# Nanobody substitutions against a Clostridium macro domain-containing protein

The nanobody covers one face of a helix on a macro domain-containing protein from Clostridium sp., along with the loop that follows and a small polar patch from earlier in the chain. The structures and binding effects described here are computed estimates, and none has been measured.

Target sequence (possibly a single domain): MTEMDLIMDEYLQEHFVNNPERSFKRYVEHRINDLIMSGEFEHPYNIYKRGNIDRRVHSKLKKVGDRYRPTKAIALAYCIALGLTEEEAEDLLYLAGYHFEDACLNDQIVKCCLEQQVYSASVVNTYIYRFSEVYGMKPTLVGSFPREA

Starting nanobody: QVKLEESGGGLVQAGGSLRLSCAASERTFDIAEMAWFRQAPGAEREFVAVILTIVDYPYYADSVKGRFTISRDNAKVTVYLQMNNLKREDTAVYFCAVSDQVNPIDDSDLYDYWGQGTQVTVSS

Modelled complex:
């Protein structure tokens, strides 16, 4: 074992293993609990439904745990489902390894919808269809679908 | 639950027109989209047209764009497909489908509710 191997192991213990970091899963689960405890929602199903989130996607999130990394379409769907502000959505996207891109049509549509407190993946996806056609693009929807779980 | 009944199929000469109807009844949920798919013998089911009901926004497969028009009645319970300038390759069984969410249009597996289908045959 080289001196560099020992240095690297000690570095990773401090900065990777023992780093108390928020995760996509923990953020999602805490927010769902808050929505239920506040009385805003009676069941988590209603939260998933407004974001077009299949229960198998949520089961995968629970199974994989803190290292779960969704597709961007799924991450955006959670932003909508959880009723996030644009700032909260940026934070959740970063936990999944994404960000809103200025030159991305879908990202701008989602940002506008969050700003207007439109928390429906069906509405968001309707605008994605409309404006993808206006700009000559194929629509890429937000949500979880059986092939993407 | 929803019950879907298609009508309007039949035999027509190439260049002709047909109008398909699909009536949705016994509905227990808000419909987010109403779509038409078609399936020729030995082929996979393919997307034709959809109307996204929030603003009645129509969207079409490239193969039918400009020839087909999807619309809904005033009571919002029946969807129509006006098929003009029909070609032999339009011959298929046409199916009406609905969903309570907006789906990717080229994935028929995501639609939970389907009609029985109506045959359209285009002769030369």

Numbering is sequential along each chain and follows no antibody scheme. At the start, the binder's CDR2 lies along the target helix from Ser122 to Glu133. CDR3 gathers around target Tyr129, reaches the target loop at Leu141 and Phe145, and forms salt bridges with target Lys49 and Arg147.

Each variant is made from, and compared with, the best design so far, called the template.

## Q101T and N103L

The predicted binding outcome for Q101T with N103L is a large loss against the starting template. There, binder Gln101 rests against target Asn52, and Asn103 shares a backbone hydrogen bond with target Tyr129. The variant has no reliable bound structure, so it is only an inference that these CDR3 positions suit amide side chains.

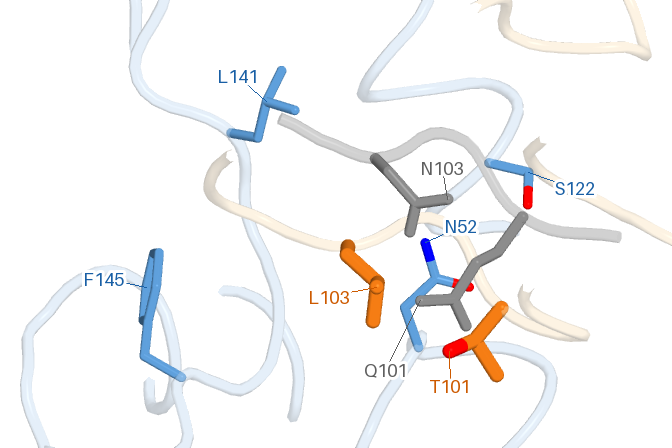
Q101T and N103L, with old side chains in gray, new ones in orange, and target Asn52, Ser122, Leu141 and Phe145 in blue. Only one of the repeated predictions is pictured each time, with dashes for its possible hydrogen bonds; the description keeps to bonds found in a majority of the models.

## I105W and L110Q

With I105W and L110Q on the binder, predicted affinity rises sharply. Trp105 keeps isoleucine's packing and backbone hydrogen bond with target Tyr129 and adds another hydrogen bond to it. Gln110 stays against target Pro146 but leaves Phe145.

Elsewhere, binder Val55 meets target Thr126, while binder Tyr59 and Gln101 gain hydrogen bonds to target Glu133 and the Lys49 backbone, respectively. The benefit may therefore be spread across the interface. Both substitutions enter the template.

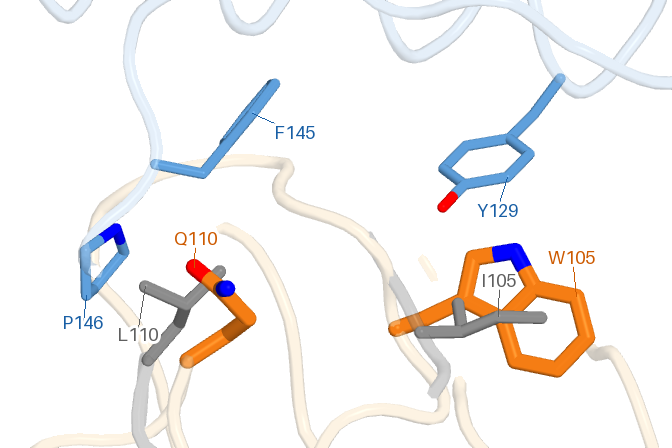
I105W and L110Q beside target Tyr129, Phe145 and Pro146.

## Y57W and D109S

It would seem that Y57W with D109S leaves computed affinity about where it was. Trp57 still lies against target Arg130 but lacks tyrosine's hydrogen bond to target Glu133, and Ser109 gives up a salt bridge with target Arg147. Binder Tyr59 also loses packing with target Tyr129 and its bond to Glu133. The contacts do not explain why this costs so little. The template is unchanged.

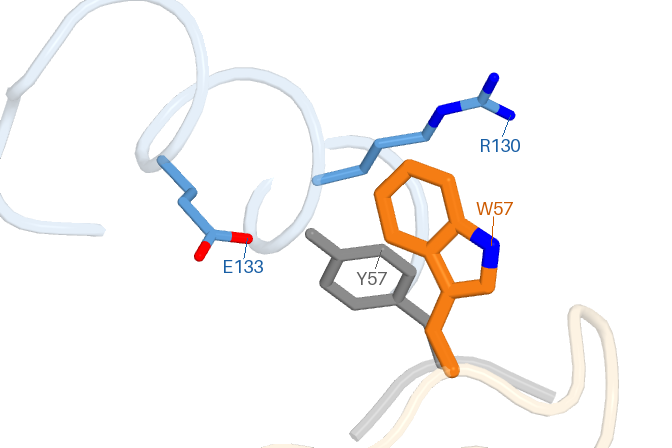
Y57W beside target Arg130 and Glu133.

## I54A and W105I

For the I54A and W105I variant, the interface is predicted to bind far worse. The small Ala54 keeps contact with target Val123 but no longer reaches Ser122. Ile105 touches target Tyr129 and Pro139 without tryptophan's extra hydrogen bond. The recent gains at binder Val55, Tyr59 and Gln101 disappear, although binder Lys65 forms a salt bridge with target Glu133. Either substitution could be responsible, and neither is kept.

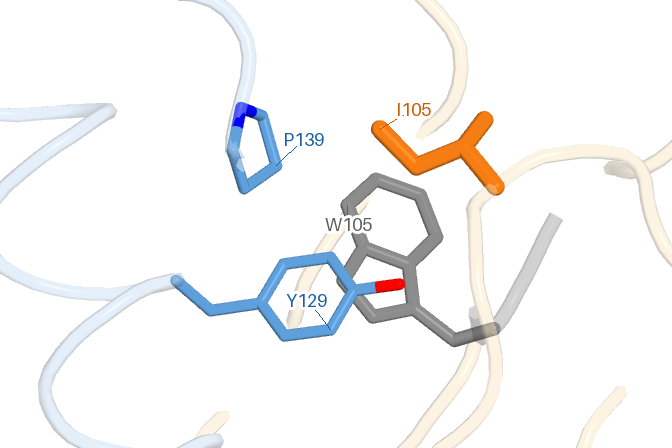
W105I near target Tyr129 and Pro139, with the old binder laid onto the new pose.

## Q101I and Q110N

Against the template, the modelled outcome for Q101I with Q110N is a large loss. Ile101 still touches target Asn52, but its hydrocarbon side chain cannot replace glutamine's hydrogen bonds to target Ser122 and the Lys49 backbone. The shorter Asn110 only grazes target Pro146, and binder Asn103 loses its bond to target Asn52. A weakened polar network is a plausible cause, and the pair is dropped.

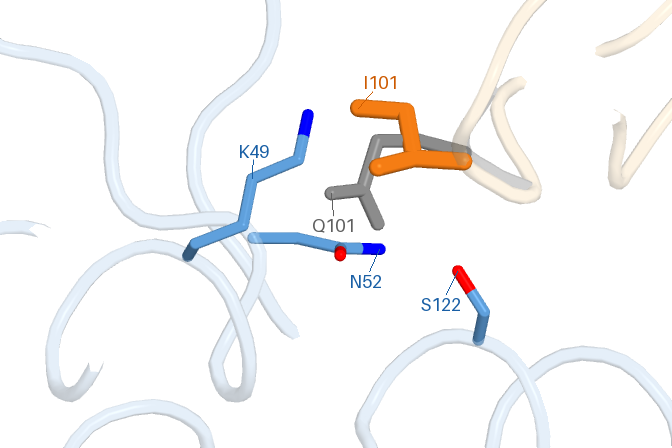
Q101I among target Lys49, Asn52 and Ser122.

## Y59F and N103D

With Y59F and N103D, expected affinity falls far below that of the template, which stays in place. Binder Tyr59 hydrogen-bonds to target Glu133 and the Tyr129 backbone in the template, and binder Asn103 to target Asn52. Phenylalanine removes a hydroxyl, while aspartate puts a charge near target Phe145. Either might hurt, but the variant cannot be placed on the target with confidence.

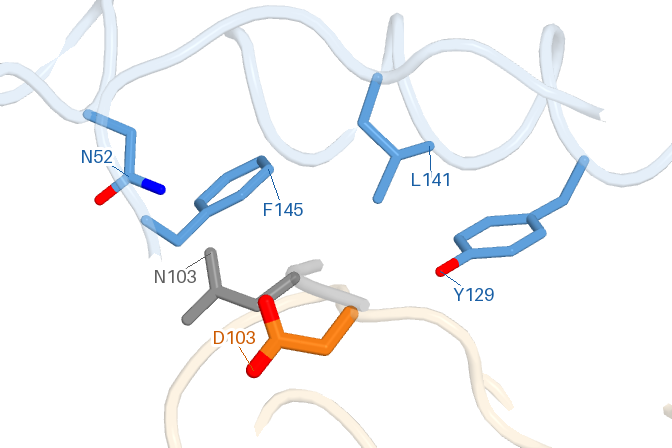
N103D with target Asn52, Tyr129, Leu141 and Phe145.

## Y57D and Y59L

Y57D with Y59L appears to leave predicted affinity much lower. The template's two tyrosines cover target Tyr129, Arg130 and Glu133, and both hydrogen-bond to that glutamate. Asp57 could repel it, and Leu59 has no polar side chain to offer. No dependable complex emerges to check this reading, and both tyrosines stay.

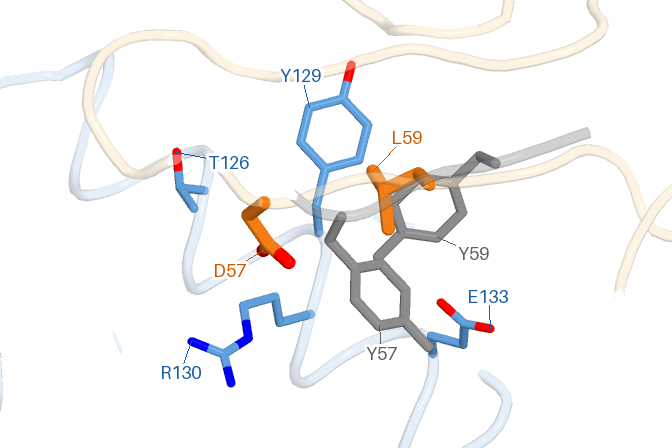
Y57D and Y59L near target Thr126, Tyr129, Arg130 and Glu133.

## Y59W and D100K

The Y59W and D100K variant is computed to bind far worse. Binder Asp100 forms a salt bridge with target Lys49, so lysine would bring like charges together. Tryptophan at binder position 59 adds bulk and removes the hydroxyl. With no trustworthy bound arrangement, these remain possible explanations, and the template stands.

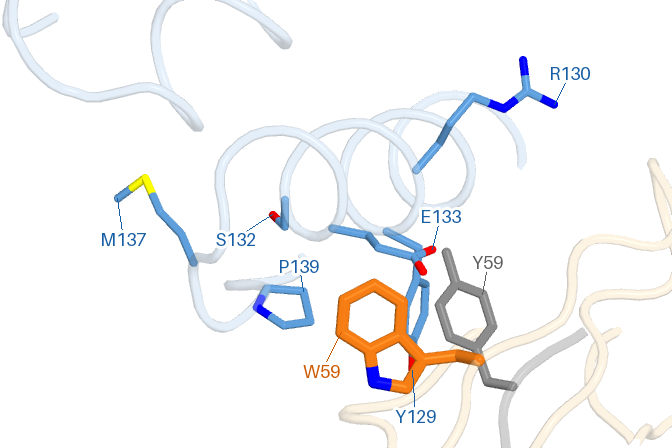
Y59W with nearby target residues, including Tyr129, Arg130 and Glu133.

## A32D and E33Q

The predicted outcome for A32D with E33Q is a gain over the template. In CDR1, Ala32 hardly reaches target Ser122, whereas Asp32 sits against it and forms a hydrogen bond, a natural pairing of carboxylate and serine. Binder Glu33 only brushes target Tyr129, and Gln33 has no lasting contact.

The new bond may outweigh the contacts lost between binder Val55 and target Thr126, and between binder Tyr59 and target Tyr129 and Glu133, though removing Glu33's charge could also contribute. Both substitutions are carried forward.

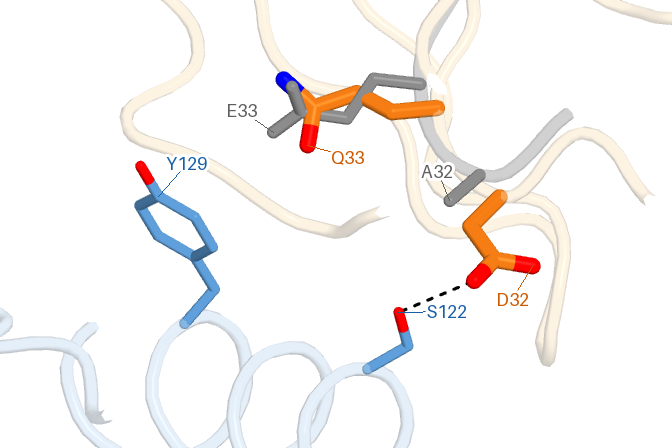
A32D and E33Q beside target Ser122 and Tyr129.

## W105K and D109L

With W105K and D109L on the binder, modelled affinity increases. In this template, Trp105 offers target Tyr129 only packing and a backbone hydrogen bond, and lysine preserves both. Leu109 lies against target Arg147, which Asp109 by now scarcely touches, perhaps using the nonpolar stretch of the arginine. Binder Val55 and Tyr59 also regain contact with target Thr126 and Tyr129, respectively. This variant becomes the template.

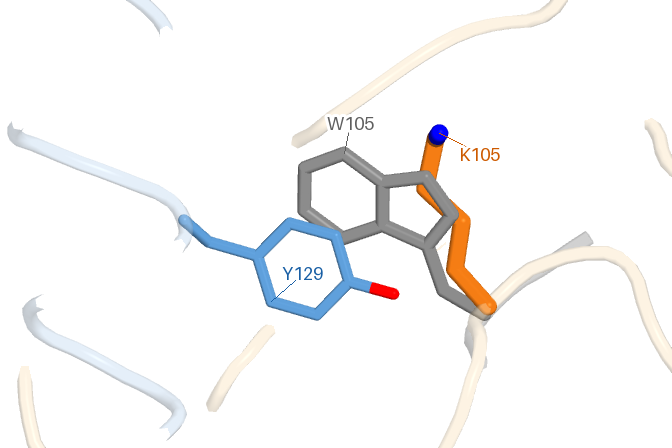
W105K beside target Tyr129.

## Y59H and K105W

It would seem that Y59H with K105W leaves expected affinity roughly unchanged. His59 makes no steady contact, whereas Tyr59 touches target Tyr129 and bonds to the backbone there and at Arg130. Trp105 matches lysine's contacts, and binder Val55 leaves target Thr126. The contacts do not account for the even result, which suggests that Tyr59 is replaceable in some settings. The template is retained.

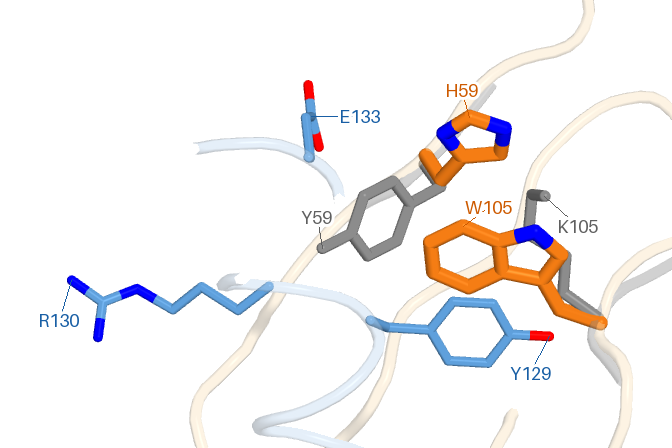
Y59H and K105W near target Tyr129, Arg130 and Glu133.

## D32R and I54V

For the D32R and I54V variant, binding is predicted to be much weaker. Arg32 still touches target Ser122 but loses the hydrogen bond. The shorter Val54 trades target Ser122 and Val123 for Thr126, which binder Val55 no longer contacts. Both changes plausibly loosen the hold on this end of the helix, and neither is adopted.

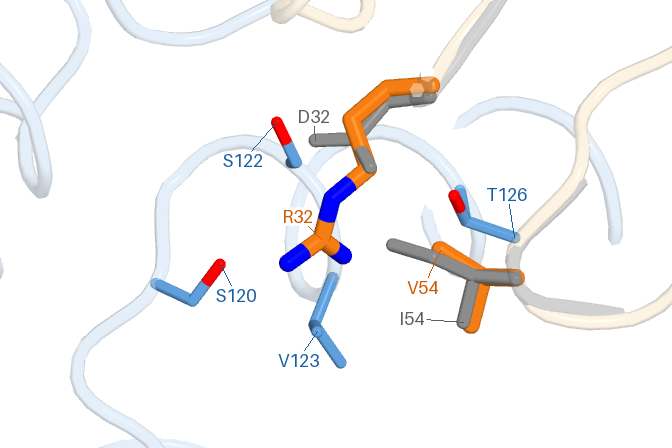
D32R and I54V with target Ser120, Ser122, Val123 and Thr126.

## V102L and L109Y

The computed outcome for V102L with L109Y is a large loss, so the template stays. Binder Val102 nestles among target Ser122, Asn125 and Tyr129, with backbone hydrogen bonds to the first two. Leucine may crowd this spot, or Tyr109 may fit poorly against target Arg147. The variant's position is too uncertain to tell.

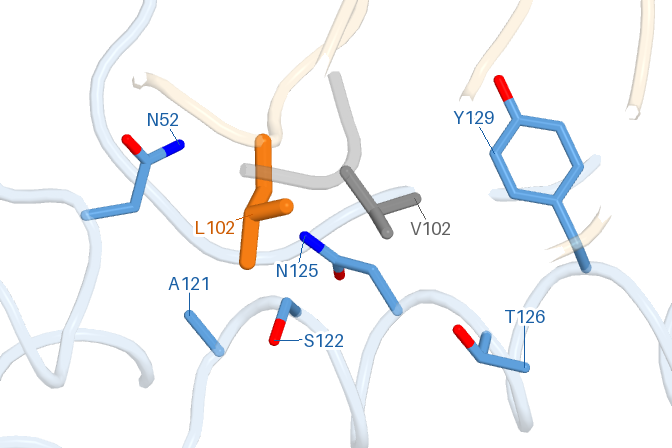
V102L among target residues including Ser122, Asn125 and Tyr129.

## L52F and N103S

With L52F and N103S, predicted affinity drops steeply. Phe52 touches target Thr126 and Tyr129 as leucine does. Ser103 keeps contact with target Tyr129 and Phe145 but loses the hydrogen bond to Asn52. Binder Tyr57 and Gln101 also lose hydrogen bonds, while binder Asp100 and Val102 gain contacts, suggesting an unfavorable shift across the interface. Neither substitution is kept.

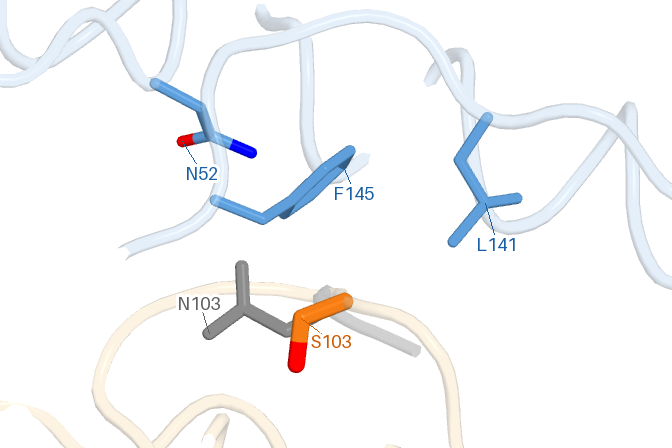
N103S near target Asn52, Leu141 and Phe145.

## Y59L and K105Q

Y59L with K105Q appears to leave modelled affinity lower. Leu59 still touches target Tyr129 but lacks tyrosine's bonds to the target backbone, and binder Val55 leaves target Thr126. These losses may outweigh a new hydrogen bond from binder Gln105 to target Tyr129 and new packing between binder Gln110 and target Pro146. Since His59 loses the same bonds at no evident cost, that explanation is incomplete. The template is unchanged.

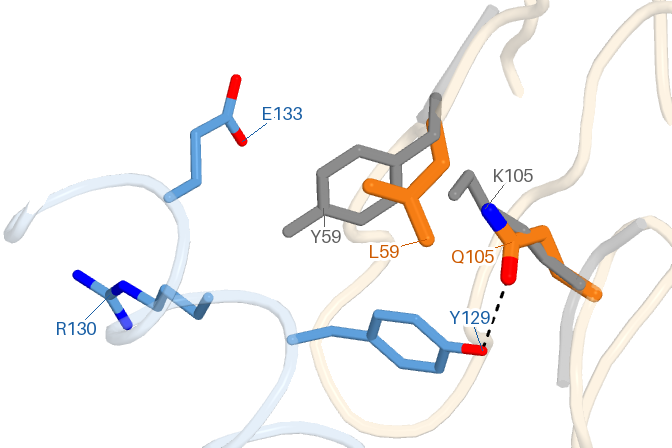
Y59L and K105Q beside target Tyr129, Arg130 and Glu133.

## The final design

The best design carries A32D, E33Q, I105K, D109L and L110Q relative to the start. It is predicted to bind far better than the starting nanobody, with a confidently modelled interface.

Final nanobody: QVKLEESGGGLVQAGGSLRLSCAASERTFDIDQMAWFRQAPGAEREFVAVILTIVDYPYYADSVKGRFTISRDNAKVTVYLQMNNLKREDTAVYFCAVSDQVNPKDDSLQYDYWGQGTQVTVSS

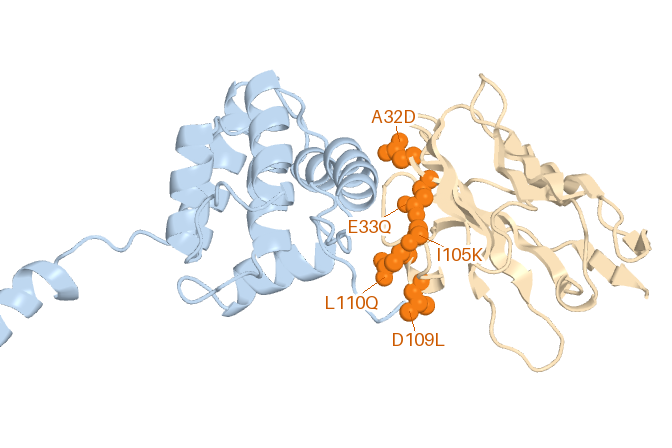
The final complex, with the target in pale blue, the binder in pale orange, and side chains that differ from the start as orange spheres.

## What this target wants from a binder

Because the substitutions come in pairs, preferences at single positions are inferences. The predictions favor keeping the binder's CDR3 core: acidic Asp100 opposite target Lys49, the amides Gln101 and Asn103 around target Asn52, compact Val102 against the helix, and Pro104 against target Leu141 and Phe145. Binder position 105 accepts tryptophan or lysine, both long enough to lie against target Tyr129.

Along the helix, the predictions favor aliphatic Leu52 and Ile54 in CDR2 and a short hydrogen-bonding residue, Asp32, in CDR1 facing target Ser122. Binder positions 57 and 59 do best with aromatic side chains bearing a polar group, with tyrosine a sound default. At the target's Phe145 to Arg147 loop, the favored binder residues are Leu109 and Gln110.

The changes to avoid are those that accompany large predicted losses: reversing the charge at binder position 32 or 100, shrinking Ile54, enlarging Leu52 or Val102, replacing the amide at 101 or 103, and removing the aromatic rings at 57 and 59 together.